# A minibinder for an ACT domain-containing protein from Floricoccus

Target, an ACT domain-containing protein (the sequence may be one domain of it): MTIDTEFPVHKLKALLSNKAGVLGRVMTVLTRMQVNVLSVHADVTENPDISEIIFTFTENNKGETELVSKQLRRQVDVLDVENLTEY

Starting binder, a 91-residue minibinder: MESSEEFRRRLRAHVEPLKEFLIEKIKKNGAGSVSVNVSALTEEIARKFGFSLDESRVVLAAAISYLLHGEKDFEVTLEAAADVLEEFLNQ

Folding the sequences together gives this model.
């Protein structure tokens, strides 16, 4: 059986402030880290000023999902990040 | 560099076609919920409107935000995207 050499798909949940440009800034951070974002699922929360964004993505190097999470948490208007990747 | 000014000019020239295209392509799952195939749609925006992939990513993020939150005006949302790109290019 051939082992697939492609990077696995990762999933993060982020809580973002509901402001213009916040999601775009998140996307540029991910680009700078060479993260390939595959999909976004976005929902408003019960707080109209906060949205829940679930990203799926691949990385160039294995095991960097926690670094991505940490970098996102440092951004203004990123209120929380949870790694949802299943092993 | 000069790409930021060119990007703003193209955004302003394409506001309505971009809006029509992205509203058609982004799946609304009801009020306050959207789902997007980011990799495919980013490439499609780049191809259809002649943006770079970086430009297309910020345009797509603006469209998601617009549709998710019912923001005032798509053009205003696109101007915020241009600001984000300019910040990105200056780093």

The site on the target combines a helix (Leu23 to Arg32), the loop before it (Asn18 to Gly21) and a strand (Leu38 to Val44), with Ser51 nearby. In the starting design, strand 2 of the binder runs along the target's strand: the backbones of Gly32, Val34 and Val36 bond to those of Val44, Ala42 and Val40. Helices 2, 3 and 4 supply most of the side chains that cover the rest.

Nothing here was tested in a laboratory; the structures and all the effects on binding are a model's predictions. Each design below changes the incumbent, meaning the best design so far, and replaces it only if predicted to bind better.

## Strand 1 and the end of helix 4

Q: Is it true that N29W would leave binding to the target unaffected?

A: No, predicted binding drops, and the incumbent stays. Asn29 sits in strand 1 of the binder and has no lasting contact with the target. Trp29 has none either, so the contacts do not explain the loss. A large aromatic side chain may disturb the binder itself, but that is only a guess.

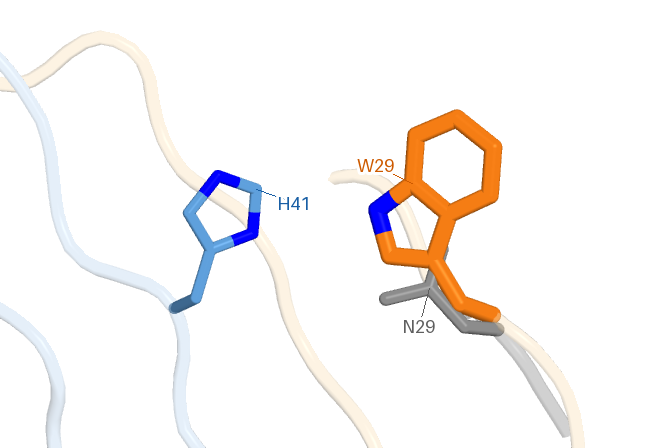
Close-up of N29W beside the target's His41, with the old side chain in gray, the new one in orange and the target in blue. Throughout, dashed lines are the polar contacts of just the one model drawn; the description keeps to bonds found in a majority of the models.

Q: Does the combination of E87P, F88E and Q91R compromise binding relative to the incumbent?

A: Yes, the prediction is that it does, so the starting design remains the incumbent. Glu87 and Phe88 lie in helix 4, and Gln91 ends the chain. Before, Glu87 forms a salt bridge with the target's Arg25, Phe88 rests against Thr28 and Arg32, and Gln91 hydrogen-bonds to Arg32. Pro87 and Arg91 make no lasting contact, and Glu88 only grazes Arg32. Losing these contacts probably explains the drop, though the three mutations cannot be told apart.

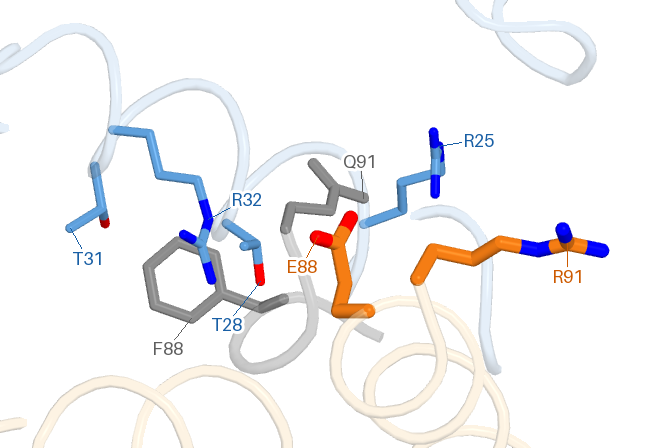
Close-up of F88E and Q91R near the target's Arg25, Thr28, Thr31 and Arg32.

## Helices 2 and 3, and the pairing strand

Q: I wonder if you could help me understand the effect of V38T, I64F and E87R together on how well the binder recognises the target.

A: Predicted recognition suffers badly, and the incumbent is kept. Val38, in helix 2, lies against the target's Val37, Ser39 and Val40; Ile64, in helix 3, covers Leu23; Glu87 pairs with Arg25. The model is unsure how this variant docks, so its new contacts cannot be read. Arg87 would bring a positive charge towards Arg25, a likely repulsion, but no single mutation can be blamed.

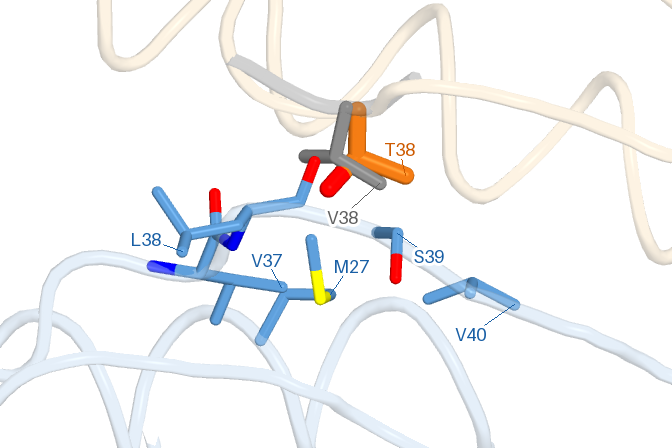
Close-up of V38T, with the variant laid onto the earlier design's pose, near the target's Met27, Val37, Leu38, Ser39 and Val40.

Q: Is the A61K variant a weaker or stronger partner for the target?

A: Much weaker, by the model's prediction, so the incumbent holds its place. Ala61 is a small residue in helix 3 that sits against the target's Leu23. With lysine there, the model cannot settle on a binding pose. The likely reason is that a long, charged side chain suits a position beside a greasy leucine poorly. As the only mutation, A61K accounts for the whole predicted loss.

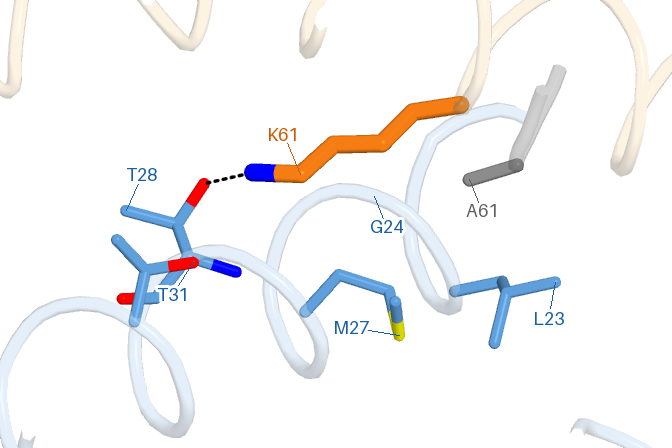
Close-up of A61K near the target's Leu23, Gly24, Met27, Thr28 and Thr31.

Q: Is binding to the target diminished in the variant carrying S33D, V36P and A61E?

A: Yes, heavily diminished according to the prediction, and the incumbent does not change. Ser33 and Val36 belong to strand 2: the first hydrogen-bonds to the target's Asp43, the second joins backbones with Val40. Ala61 again faces Leu23. No dependable pose comes out for the variant. Asp33 would set a second negative charge near Asp43, which may well be unfavorable, but the three mutations came together and their shares are unknown.

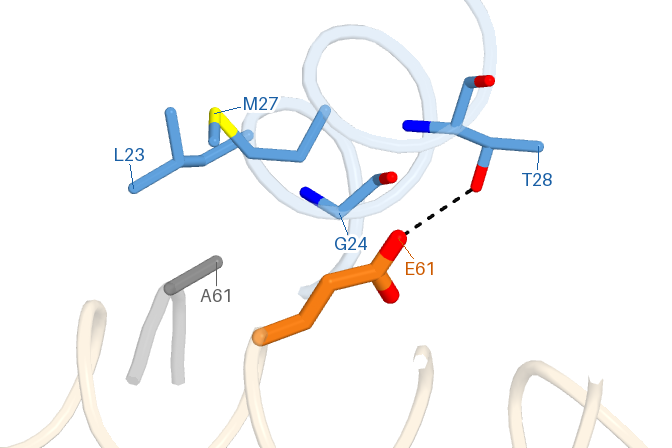
Close-up of A61E near the target's Leu23, Gly24, Met27 and Thr28.

## Helix 2, helix 3 and the loop before strand 2

Q: We are trying to decide which designs to keep, so may I ask whether the variant with P17S, S39E and H69M should bind the target worse than the incumbent?

A: No, about the same is predicted, and the incumbent is retained. Position 17, in helix 1, has no lasting contact before or after. In helix 2, Glu39 keeps the backbone bond to the target's Leu38 and adds a hydrogen bond to Asn36. In helix 3, Met69 still rests against Asn18 but gives up histidine's hydrogen bonds to Asn18 and Ser51. The gain and the loss may offset each other, though the group does not show this directly.

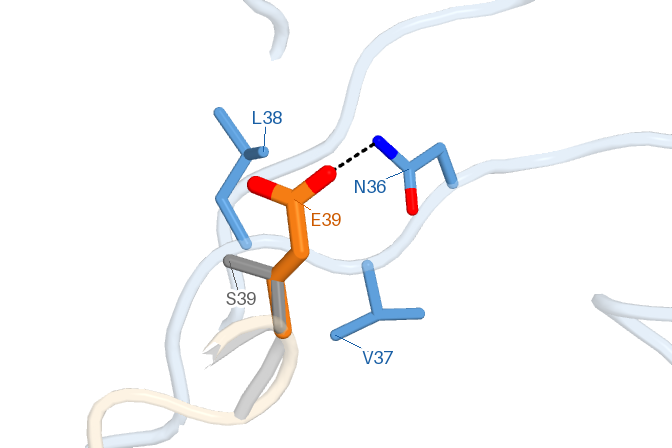
Close-up of S39E near the target's Asn36, Val37 and Leu38.

Q: Is it true that I64W would leave binding to the target unaffected?

A: No, predicted binding falls sharply, and the incumbent stands. Ile64 lies in helix 3 and covers the target's Leu23. Tryptophan is also largely nonpolar, but it is much larger, and the model finds no pose it trusts. Too much bulk for the available space is the likely cause. This is a single mutation, so the large predicted loss belongs to it.

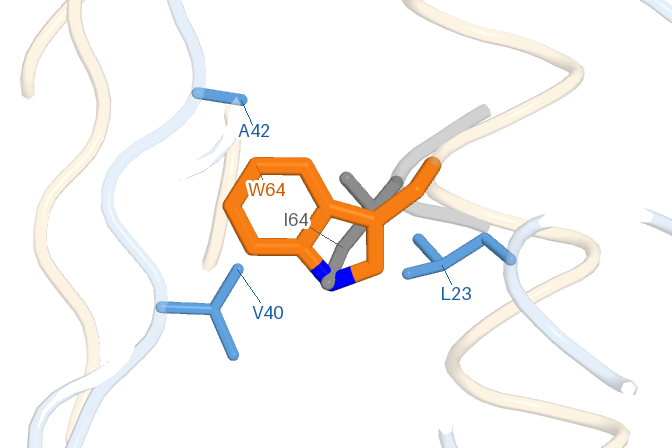
Close-up of I64W near the target's Leu23, Val40 and Ala42.

Q: Does G32L compromise binding relative to the incumbent?

A: Yes, it is predicted to, so the incumbent goes on unchanged. Gly32 is in the loop leading into strand 2, where its backbone bonds to that of the target's Val44. Leu32 keeps this bond and even adds side-chain contact with Val44. The contacts therefore do not explain the loss. Glycine's flexibility may matter in this loop, but that is an inference.

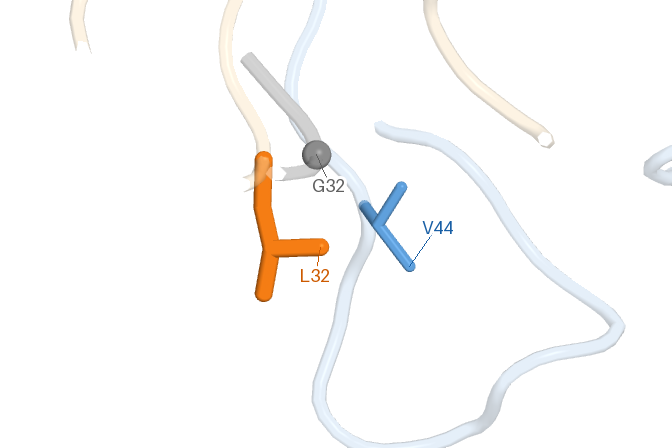
Close-up of G32L near the target's Val44.

## The Arg32 end, Leu38 and His41

Q: I wonder if you could help me understand the effect of V58L, F88Y and Q91N together on how well the binder recognises the target.

A: Predicted recognition improves, and this design becomes the incumbent, so all three mutations are carried forward. In helix 3, Leu58 now rests against the target's Gly24, which Val58 only brushed; leucine's longer side chain is a plausible reason. Tyr88 keeps phenylalanine's contacts with Thr28 and Arg32. Asn91 loses glutamine's hydrogen bond and most of its contact with Arg32. Val38 also gains contact with Met27. Which mutation helps is not known, as they were made together.

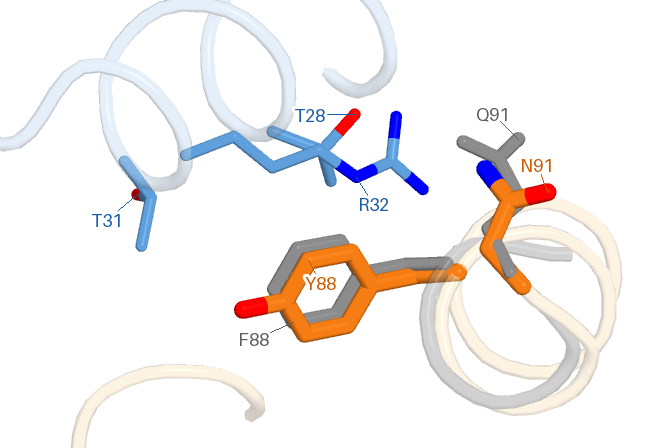
Close-up of F88Y and Q91N near the target's Thr28, Thr31 and Arg32.

Q: Is the variant with S39Q, A80L and E87Y a weaker or stronger partner for the target?

A: Weaker, the model predicts, so the incumbent with Leu58, Tyr88 and Asn91 stays. In helix 2, Gln39 gains a hydrogen bond to the target's Asn36 and closer contact with Leu38. In helix 4, Leu80 still touches Ala20, as alanine did. Tyr87, however, has no lasting contact, so the salt bridge from Glu87 to Arg25 is gone, although Tyr88 now leans on Arg25. The lost charge pairing may outweigh the gains, but the group leaves this open.

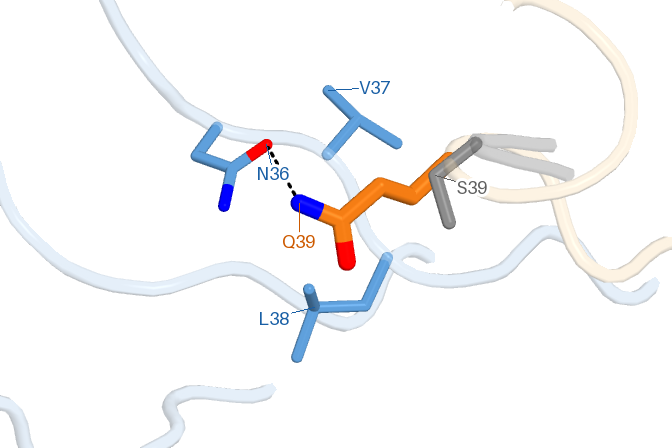
Close-up of S39Q near the target's Asn36, Val37 and Leu38.

Q: Is binding to the target diminished in the S35W variant?

A: No, it is predicted to be essentially undiminished, but with no gain the incumbent is kept. Ser35, in strand 2, hydrogen-bonds to the target's His41 and touches it. Trp35 loses that bond and lies against both Ser39 and His41. The broad aromatic surface probably makes up for the missing hydrogen bond.

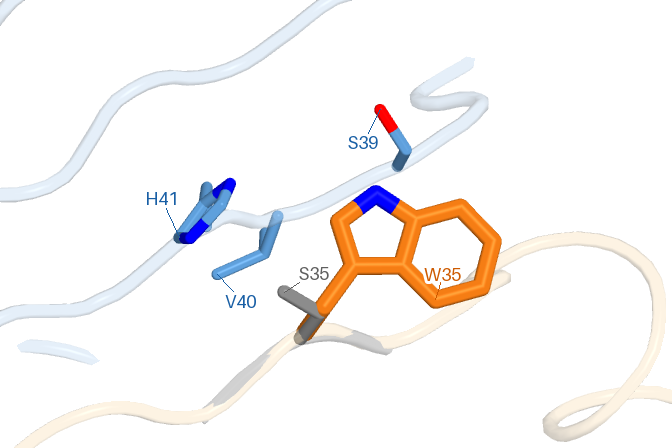
Close-up of S35W near the target's Ser39, Val40 and His41.

## Helix 3 against Leu23 and Asp43

Q: We are trying to decide which designs to keep, so may I ask whether the variant with R57M, L68R and V84Y should bind the target worse than the incumbent?

A: Yes, far worse is the prediction, and the incumbent remains. Met57, in helix 3, gains contact with the target's Met27. Arg68, also in helix 3, hydrogen-bonds to Ser51 and to the backbone of Asp43, but no longer covers Val44 as Leu68 does. In helix 4, Tyr84 touches Gly21, Gly24 and Arg25, where valine meets only Gly21. Elsewhere, Gly32 loses its backbone bond to Val44. Replacing a greasy leucine with a charged arginine is a possible cause, but the mutations are not separated.

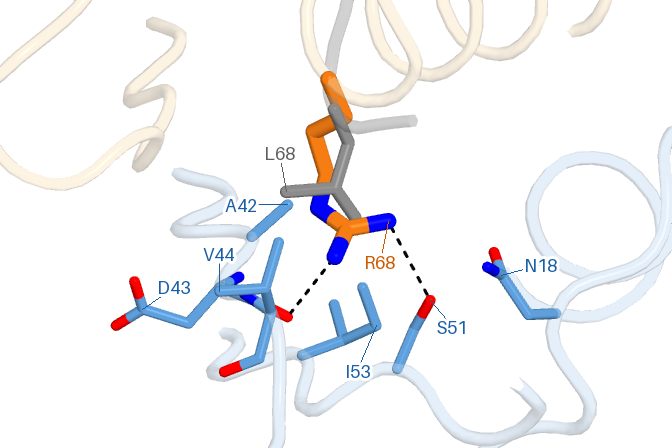
Close-up of L68R near the target's Asn18, Ala42, Asp43, Val44, Ser51 and Ile53.

Q: Is it true that I64L would leave binding to the target unaffected?

A: No, binding is predicted to drop, so Ile64 stays in the incumbent. Leu64 still covers the target's Leu23 and also reaches Val40. Elsewhere, Ser35 loses its hydrogen bond to His41, and Val38 loses contact with Met27. Leucine and isoleucine are equally greasy and similar in size, so the difference in their shape is the likelier reason.

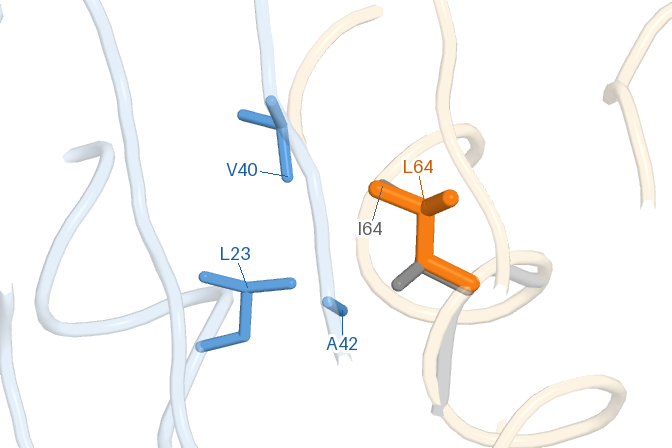
Close-up of I64L near the target's Leu23, Val40 and Ala42.

Q: Does the combination of V38Y, A61T and N91W compromise binding relative to the incumbent?

A: Yes, predicted binding is worse, and the incumbent is unchanged. Tyr38, in helix 2, keeps all of valine's contacts, from Met27 to Val40. Thr61, in helix 3, touches Met27 as well as Leu23. Trp91, at the chain's end, has no lasting contact. Meanwhile Leu58, Ala80 and Val84 lose theirs with Gly24, Ala20 and Gly21. The larger side chains may push the helices slightly away, though which of them matters is unclear.

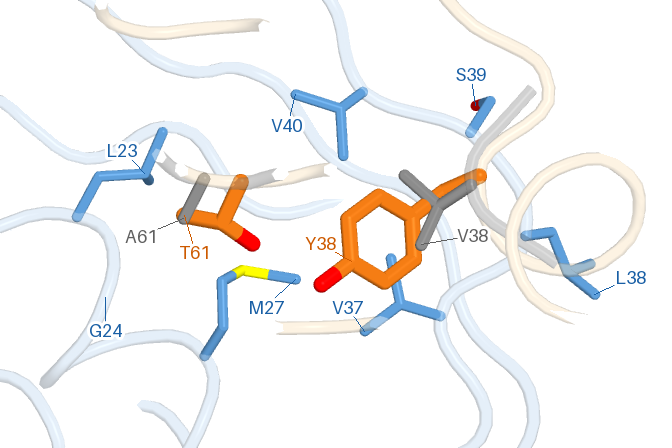
Close-up of V38Y and A61T near the target's Leu23, Gly24, Met27, Val37, Leu38, Ser39 and Val40.

## Helix 3 near Lys19, and its neighbours

Q: I wonder if you could help me understand the effect of S65T on how well the binder recognises the target.

A: Predicted recognition improves, and the design becomes the new incumbent, with Thr65 carried forward. Ser65 sits in helix 3 and only brushes the target's Leu23. Thr65 makes similarly light contact, but with Lys19 and Ala20 as well. Threonine's extra methyl group probably adds a little nonpolar surface here. The mutation stands alone, so the predicted gain is its own.

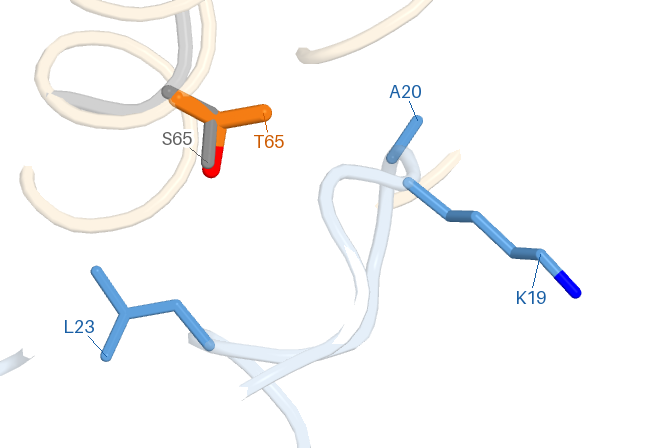
Close-up of S65T near the target's Lys19, Ala20 and Leu23.

Q: Is the variant with V38Y, L58T and A61M a weaker or stronger partner for the target?

A: Much weaker, on the model's prediction, so the incumbent with Thr65 stays. Tyr38 holds on to most of valine's contacts and adds Met27. Met61 touches Gly24 and Met27 besides Leu23. Thr58, however, has no lasting contact, whereas Leu58 rests against Gly24. Shorter, more polar threonine probably suits that spot less well, but the group does not show how much each mutation costs.

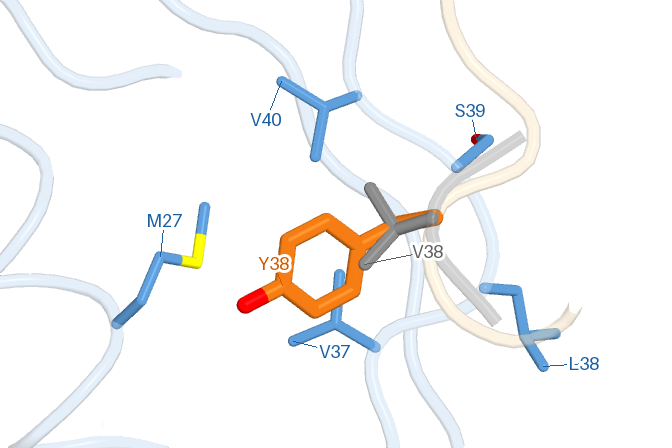
Close-up of V38Y near the target's Met27, Val37, Leu38, Ser39 and Val40.

Q: Is binding to the target diminished in the S39E variant?

A: No, the model predicts it to be about level, and the incumbent is not replaced. Glu39, at helix 2, keeps the backbone bond to the target's Leu38 and adds a hydrogen bond to Asn36, while nearby Val38 loses its contact with Leu38. The new polar contact may simply balance the lost greasy one. Here S39E is tested alone, and the position appears tolerant of it.

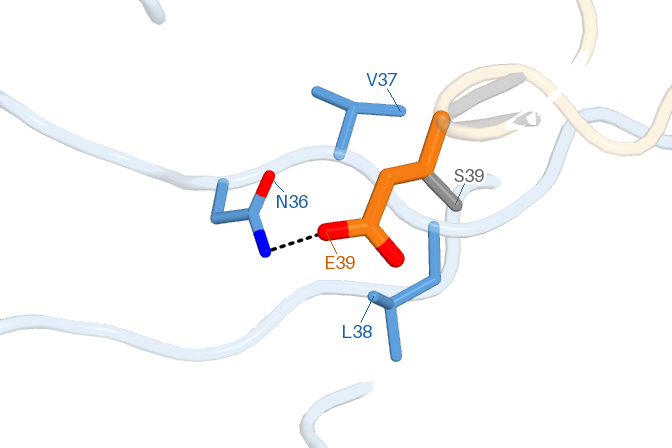
Close-up of S39E near the target's Asn36, Val37 and Leu38.

Q: We are trying to decide which designs to keep, so may I ask whether the variant with T65I, L68M and V84Y should bind the target worse than the incumbent?

A: Yes, far worse is expected from the model, and the incumbent is kept. Ile65 settles against the target's Ala20. Met68 covers Ala42, Asp43 and Ser51 but leaves Val44. Tyr84 touches Lys19, Gly21, Val22 and Arg25 and hydrogen-bonds to Asp77. Yet Leu58 loses Gly24, and Ser39 loses its backbone bond to Leu38. Bulky Tyr84 may shift the binder, but the three mutations are not separated.

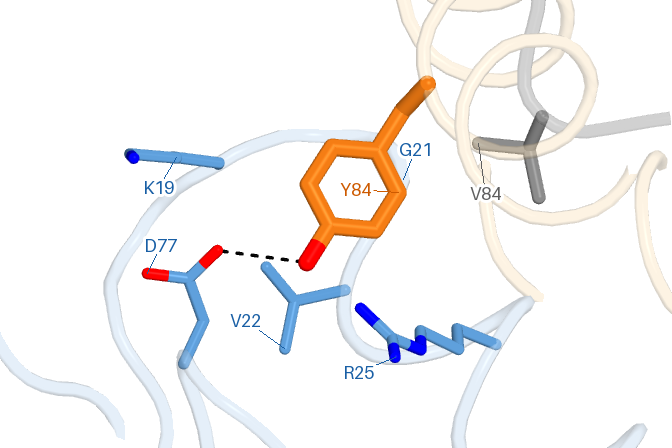
Close-up of V84Y, with the old binder laid onto the new pose, near the target's Lys19, Gly21, Val22, Arg25 and Asp77.

Q: Is it true that Y66W would leave binding to the target unaffected?

A: Yes, essentially unaffected, as far as the model can predict, so the incumbent stays. Tyr66 is in helix 3 but has no lasting contact with the target, and neither does Trp66. Exchanging one large aromatic residue for another away from the contacts would be expected to matter little.

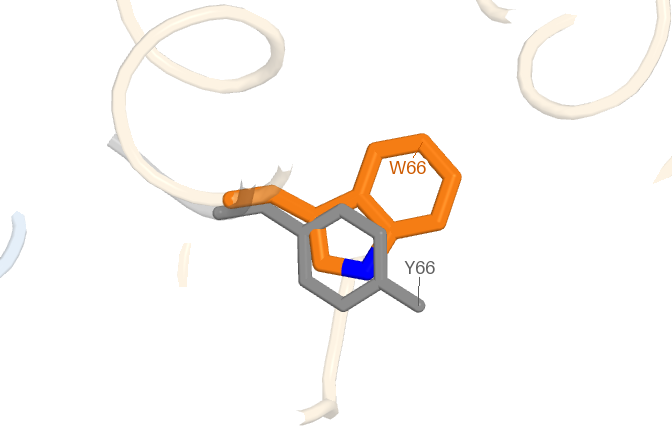
Close-up of Y66W, with no target residue close enough to be drawn.

## The final design

The overall best is the design that introduced S65T. It differs from the start by V58L, S65T, F88Y and Q91N, and is predicted to bind better than the start.

Final binder: MESSEEFRRRLRAHVEPLKEFLIEKIKKNGAGSVSVNVSALTEEIARKFGFSLDESRLVLAAAITYLLHGEKDFEVTLEAAADVLEEYLNN

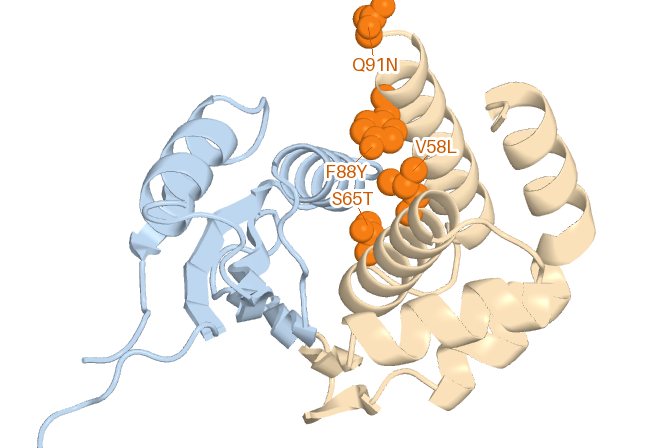
The whole final complex, with the target in pale blue, the binder in pale orange and the side chains that differ from the start as orange spheres.

## What this target wants from a binder

Q: Which positions carry the interface, and what does each need?

A: The predictions favor a strand paired with the target's Val40, Ala42 and Val44, with glycine at 32. Serines at 33 and 35 meet Asp43 and His41, though tryptophan at 35 does about as well. Beside Leu23, they favor a small alanine at 61 and isoleucine at 64. Threonine at 65 is the one gain traced to a single mutation. Leucine at 68 covers Ala42 to Val44. Leucine at 58 and tyrosine at 88 came in with a winning group, so their own shares are uncertain. Glu87 pairs with Arg25, and every group that removed it was predicted to do worse.

Q: What is best avoided?

A: The clearest warnings come from single mutations: lysine at 61, tryptophan or leucine at 64, leucine at 32, and tryptophan at 29. More tentatively, because other changes came with them, the predictions disfavor tyrosine at 38 or 84, and arginine or methionine at 68. Positions 39 and 66 look more forgiving, since S39E and Y66W change little. Extra contacts are also a poor guide by themselves: several variants gained them and were still predicted to bind worse.